Side-chain recognition between a nanobody and acylphosphatase

The target is a eukaryotic acylphosphatase, with this sequence: MAARKALMSVDYEVFGRVQGVFFRKYTWKKALELKLVGWVKNTKKNTVVGQVQGEKSNVERMKEWLTRTGSPSSRIERCVFSNEINIPTLNFKSFEIVRK

The starting nanobody, numbered sequentially along its chain, is: EVQLLESGGGLVQPGGSLRLSCAASGRTFSTYNMGWFRQAPGKGREFVATINVNGNSTYYGDSVKGRFTISRDNSKNTAYLQMNSLRAEDTAVYYCAAIPPRFGLTSLPSAYEYWGQGTQVTVSS

A model of the two together, with the target as the first chain:
């Protein structure tokens, strides 16, 4: 049995020019690269929201990407993180783009 | 689609208790995760609590842990918020909200699709 790594969950909301710029697609790509699960969604307030779960170090790298990088055409003005907690197991099987 | 209506708000002294109810119309209540949020004047919506479809998993905001309890009764299409040990800073309009369960338990108000009109809770000395 391999030693278990710390798993984290975090909610995020990204503000700025983040809709209509493929932000959700690039978020999905980054989550797959970092072996993270969860979801990403556009809101009616022109923000992008979601949840990511995975190994703590990869969650921190995802938070950095959501704050500073985003999709190539995006302009991130602010990213708010909440519900940052340790979790015993992942609550999702994959990372999904939510279009509904 | 779901329509939500909060009730049970009012004026209460510090240290008192209130129970809020969120009645849902329609047969779809049991298929939604439910949340409670609150909004004080001049502030954004603050997360209070959320509960999954079966009622067996809950999550609370740090400011209410240990004092508030979320519950649900799917046979009555109603979610509840039991608020104990109320403080002046709990004064707000309280909203219930619903979200499909594929989103898990989330504290983000922007993720919730359906909202009630709110009920006022005032805690005054």

All structures and binding effects described here are computed predictions, not experimental findings.

The first candidate carries R102E in the binder's CDR3 loop, where the arginine only grazes the target's W39, F92, V98 and K100. For this variant, binding probably deteriorates sharply. No reliable pose emerges, and the starting sequence remains the working design. The arginine's faint contacts do not explain so large an effect, though the reversal of charge may contribute.

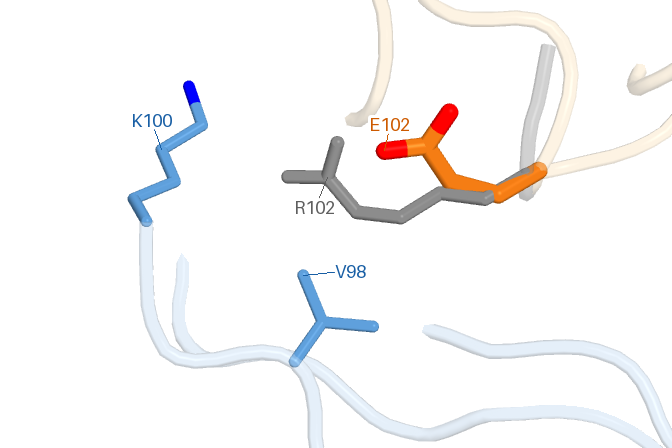
R102E near the target's V98 and K100, with the old side chain in gray, the new one in orange and target residues in blue. Here and below, any dashes link polar atoms that lie close in one sampled model; the text goes by what most predictions agree on, which may be fewer bonds.

G104S adds a small polar side chain to a CDR3 glycine that brushes the target's F92. In a word, the prediction is worse, and by a wide margin. The complex cannot be modelled with confidence, and the glycine stays. Glycine can adopt backbone angles that strain other residues, and the loop may need that freedom here.

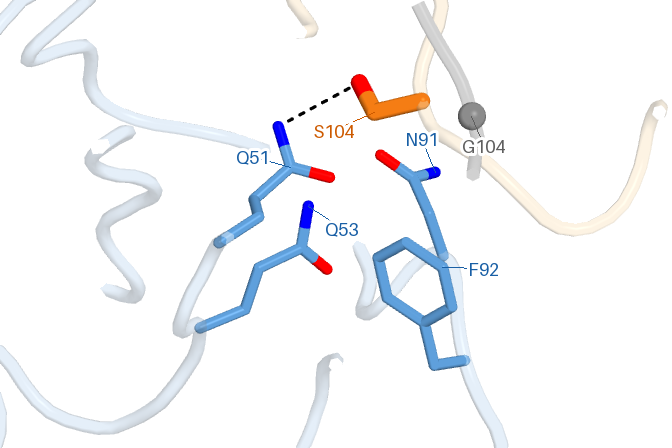
G104S with the target's Q51, Q53, N91 and F92.

L108G removes a CDR3 side chain that rests against the target's D11, Y12 and V49. In the predictions, this appears to compromise binding severely. No dependable pose is found, and the mutation is dropped. The leucine probably fills a patch on the target's strands that glycine would leave uncovered.

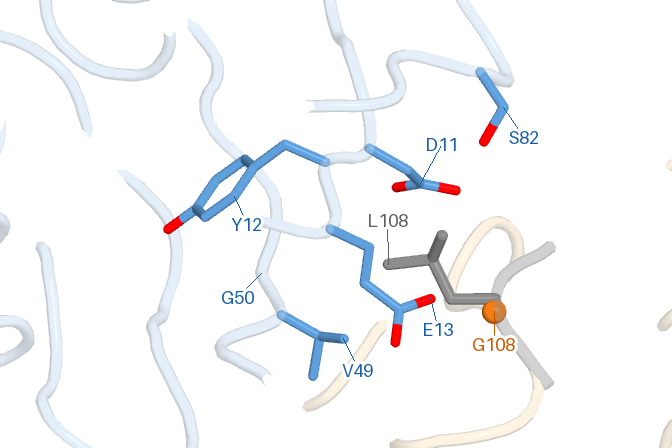
L108G laid onto the earlier design's pose, with the target's D11, Y12 and V49.

L108Q replaces the same leucine, over the target's D11, Y12 and V49, with a polar residue of similar size. Predicted binding falls steeply. Again the pose is uncertain, and leucine is retained. Bulk alone seems insufficient, perhaps because an amide is costly to bury without hydrogen-bonding partners.

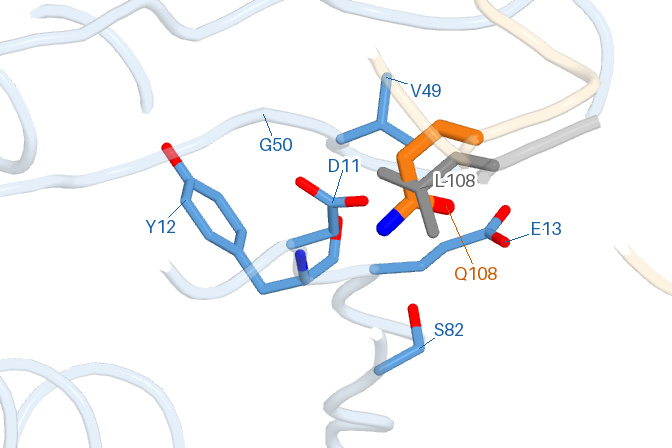
L108Q with the target's D11, Y12 and V49.

In CDR2, Y59F removes the hydroxyl from a tyrosine lying against the target's I85. The computed verdict is neutral. Phenylalanine sits against both N83 and I85 of the target, suggesting that the hydroxyl adds little. The working design keeps its tyrosine.

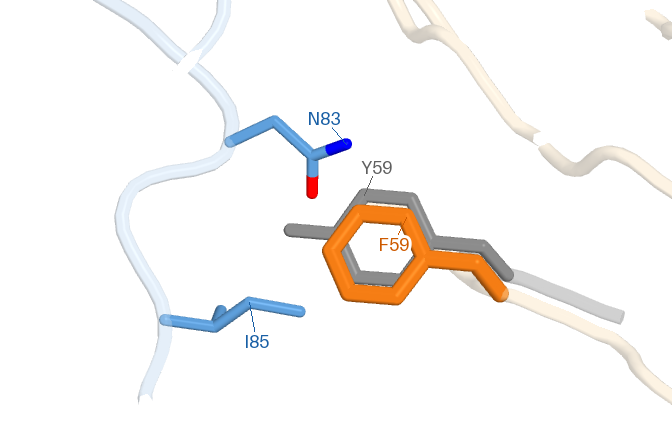
Y59F beside the target's N83 and I85.

F103L changes a CDR3 residue whose ring contacts the target's W39, K41 and V98, and which forms a backbone hydrogen bond with W39. The mutation appears to boost predicted binding. Leucine keeps the hydrogen bond and the packing with W39 but gives up K41 and V98, while the binder's R102 gains a salt bridge to the target's E96. The smaller side chain may let the loop settle where that charge pair can form. F103L enters the working design.

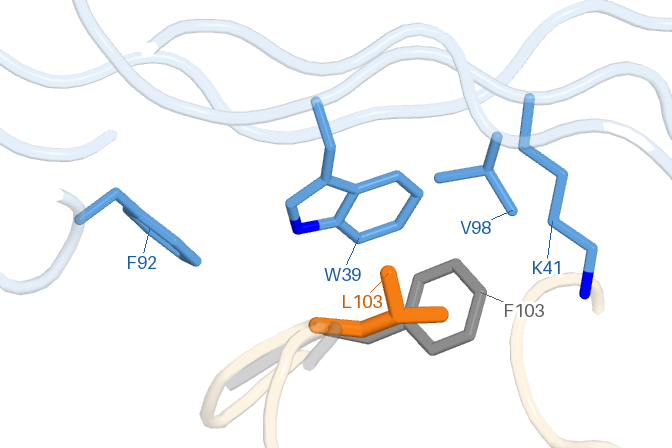
F103L with the target's W39, K41, F92 and V98.

Y59K puts a flexible, positively charged chain in place of the binder's ring on the target's I85. For this variant, binding probably persists unchanged. Lysine makes only glancing contact with the target's N83 and I85, so the ring's packing appears dispensable. The mutation is not carried forward.

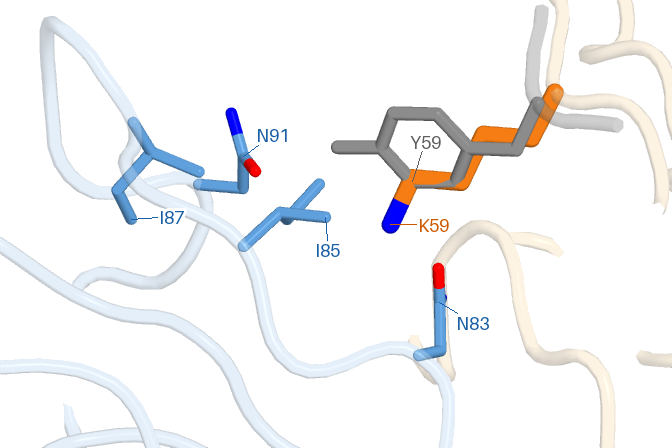
Y59K near the target's N83 and I85.

L103I exchanges the binder's new leucine, which lies against the target's W39 and shares a backbone hydrogen bond with it, for its isomer. The predicted result is much worse. Isoleucine touches the target's W39, K41 and V98, and the binder's S107 gains a hydrogen bond to the target's N83, but the backbone bond with W39 is lost. Isoleucine branches right next to the backbone and may disturb a geometry that both leucine and phenylalanine allow. Leucine stays.

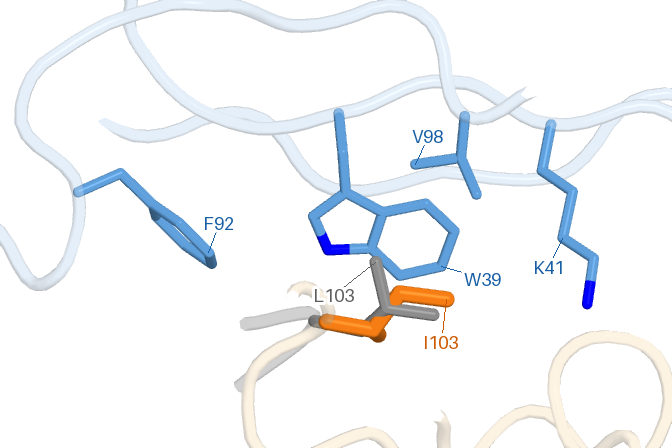
L103I with the target's W39, K41 and V98.

A111Y enlarges a CDR3 alanine that has a backbone hydrogen bond with the target's K41. In the model, this appears to damage binding badly. The variant has no trustworthy pose and is set aside. With the backbone already so close to the target, there is probably no room for a ring.

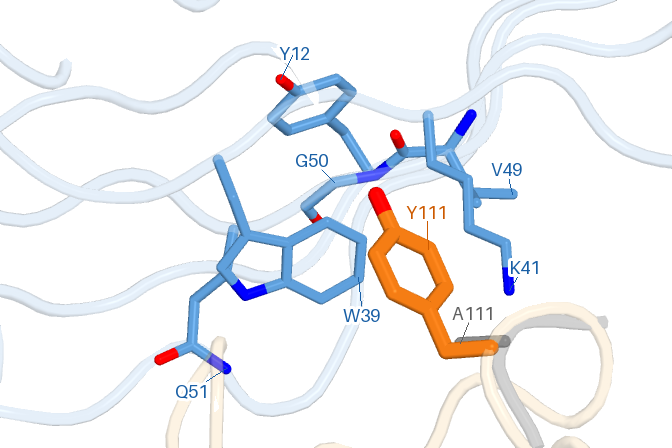
A111Y laid onto the earlier design's pose, with the target's W39, K41 and V49.

S110L replaces a CDR3 serine that hydrogen-bonds to the target's E13 and touches its T43. Binding probably improves. Leucine loses the hydrogen bond but lies against both T43 and K45 of the target. Threonine's methyl group and lysine's hydrocarbon stem offer nonpolar surface, and covering it may be worth more than a polar bond that competes with water. S110L joins F103L in the working design.

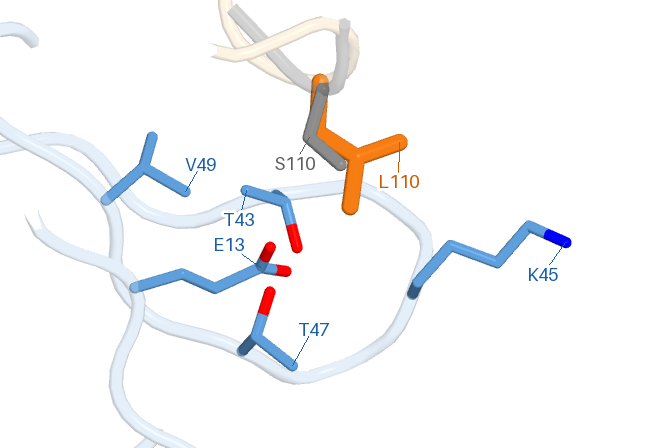
S110L with the target's E13, T43 and K45.

R102M substitutes a long, uncharged side chain for the binder arginine now paired with the target's E96. Summed up in a word, the prediction is worse. Methionine cannot form the salt bridge and merely skims the target's W39 and F92. Together with the glutamate result, this suggests that positive charge is useful here, and arginine is kept.

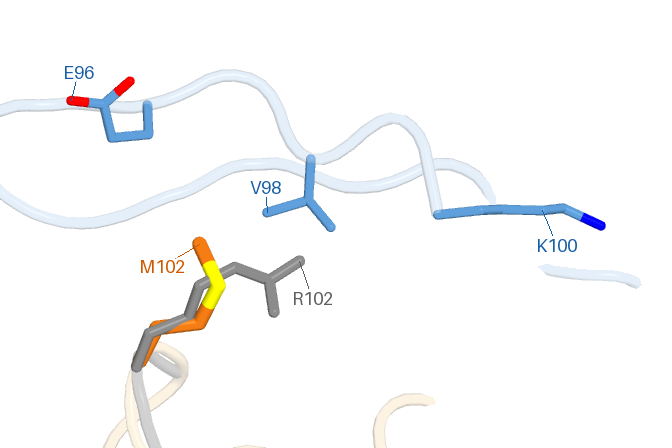
R102M near the target's E96, V98 and K100.

L108Y brings an aromatic ring to the binder leucine that now covers the target's D11, Y12, V49 and G50. The calculation points to a major loss of binding. No convincing pose results, and the working design stands. Tyrosine is likely too large for a site that seems to demand a close, nonpolar fit.

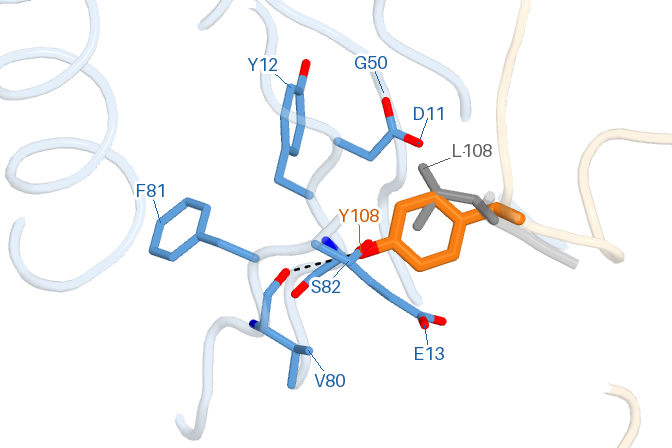
L108Y with the target's D11, Y12, G50 and S82.

G104A adds just a methyl group to the binder's glycine at the edge of the target's F92. For this variant, predicted binding deteriorates greatly. The pose is again unreliable, so glycine remains. Since alanine fares as poorly as serine, the likely problem is having a side chain at all, whether through crowding or backbone strain.

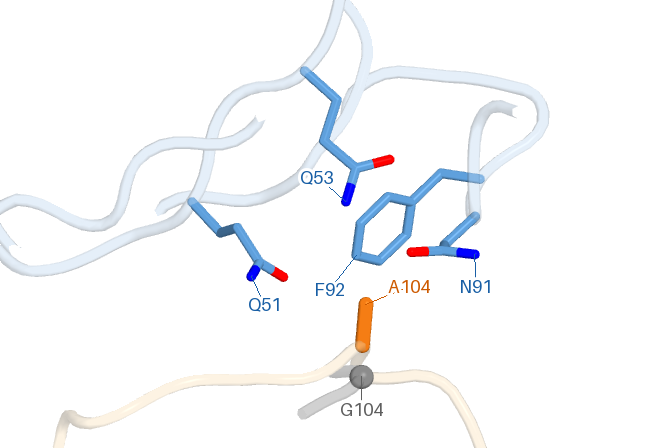
G104A with the target's Q51, Q53, N91 and F92.

Y59Q replaces the CDR2 tyrosine, which in the current model hydrogen-bonds to the target's N83 and rests on N83 and I85. The computed verdict is better. Glutamine keeps a hydrogen bond to N83 and sheds the packing. An amide is a natural partner for asparagine, but the tyrosine also had this bond, so the contacts do not account for the gain. Y59Q is added to the working design.

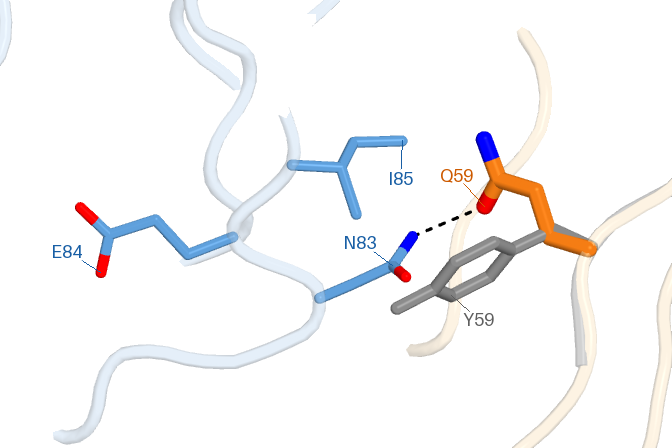
Y59Q beside the target's N83, E84 and I85.

A111H introduces an imidazole where the binder's alanine now sits against the target's W39. This appears to weaken predicted binding drastically. No pose can be assigned with confidence, and alanine is retained. As with tyrosine, the ring probably exceeds the space available.

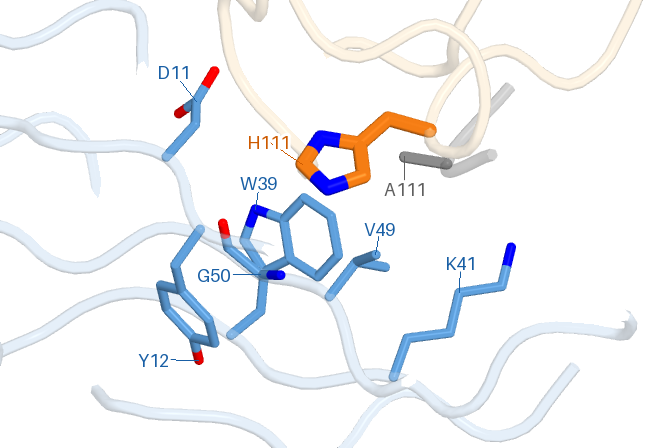
A111H with the target's W39, K41 and V49.

L108I shifts the branch point of the binder leucine, which at this stage contacts the target's D11, Y12 and G50. Binding probably stays about the same. Isoleucine keeps D11 and Y12 and touches the target's V49 instead of G50. Unlike position 103, this site seems to accept either isomer, as long as size and nonpolar character are preserved. The working design keeps leucine.

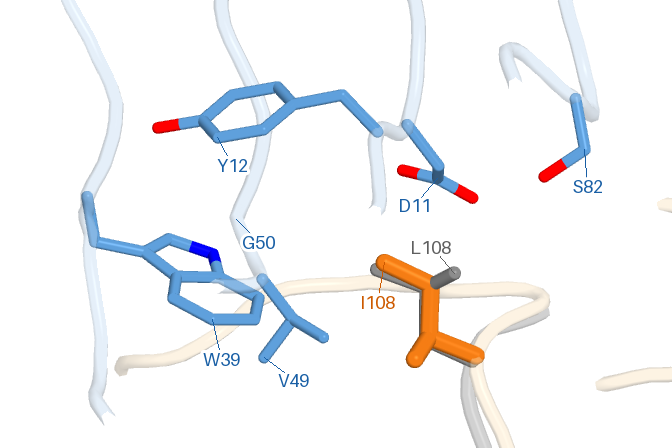
L108I with the target's D11, Y12, V49 and G50.

Q59R puts a longer, charged side chain in place of the binder glutamine bonded to the target's N83. The prediction, in a word, is neutral. Arginine gives up that hydrogen bond and leans on the target's I85, which suggests that neither contact is essential. Glutamine stays.

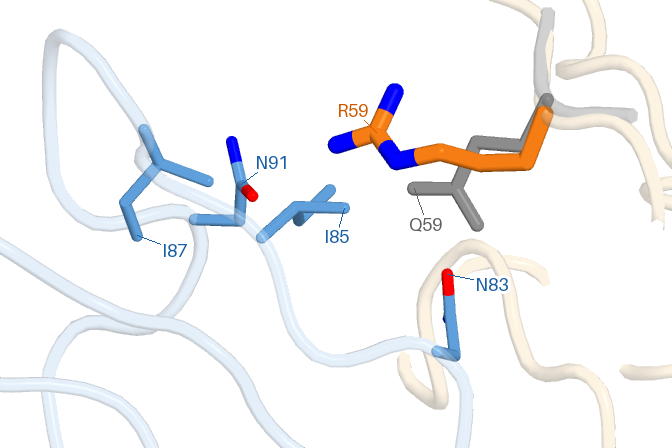
Q59R near the target's N83 and I85.

G104Y places a large ring on the binder's glycine, which has only slight contact with the target's F92. In the predictions, this appears to compromise binding heavily. Tyrosine does settle against the target's N91 and F92, but the binder's T106 loses its packing on the target's W39. The side chain probably displaces the loop at a cost that the new contacts cannot repay, and the mutation is discarded.

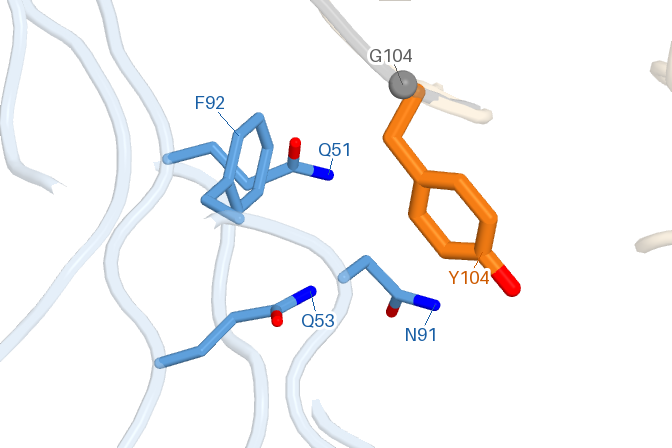
G104Y with the target's Q51, Q53, N91 and F92.

The best design overall is Y59Q/F103L/S110L. It is predicted to bind far better than the starting nanobody, and its interface is modelled with confidence.

Its sequence is: EVQLLESGGGLVQPGGSLRLSCAASGRTFSTYNMGWFRQAPGKGREFVATINVNGNSTQYGDSVKGRFTISRDNSKNTAYLQMNSLRAEDTAVYYCAAIPPRLGLTSLPLAYEYWGQGTQVTVSS

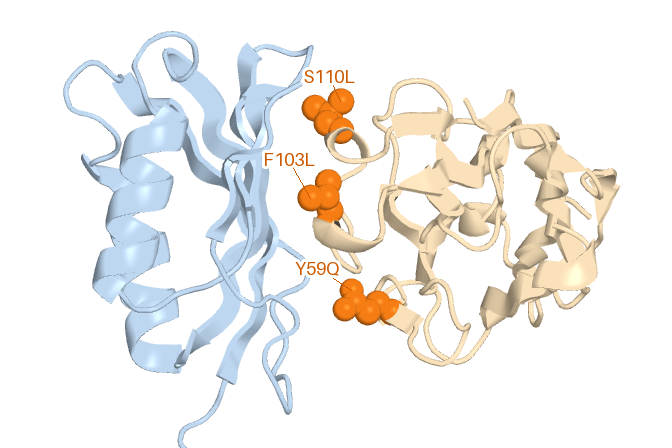
The final complex, with the target in pale blue, the binder in pale orange and the side chains that differ from the start as orange spheres.

Against this target, the predictions favor a CDR3 loop fitted closely to the strands that carry D11, Y12, W39 and Q51. The binder's L103, L105 and S107 form backbone hydrogen bonds with the target's W39, Q51 and D11, respectively. The binder's T106 and S107 add side-chain bonds to the target's D11, and S107 also bonds to its S82. Positions 105 to 107 were not varied, so their importance is inferred from the modelled structure alone.

Around this network, the predictions favor arginine at binder position 102 to pair with the target's E96, leucine at 103 against the target's W39, and glycine at 104. Position 108 suits leucine or isoleucine over the target's D11 and Y12, position 110 suits leucine against the target's T43 and K45, and position 111 is best left as alanine. Position 59 in CDR2 is tolerant, with glutamine preferred to tyrosine and arginine about equal to glutamine. The changes to avoid are loss or reversal of the charge at 102, isoleucine at 103, a side chain at 104, a tiny, polar or aromatic residue at 108, and a ring at 111.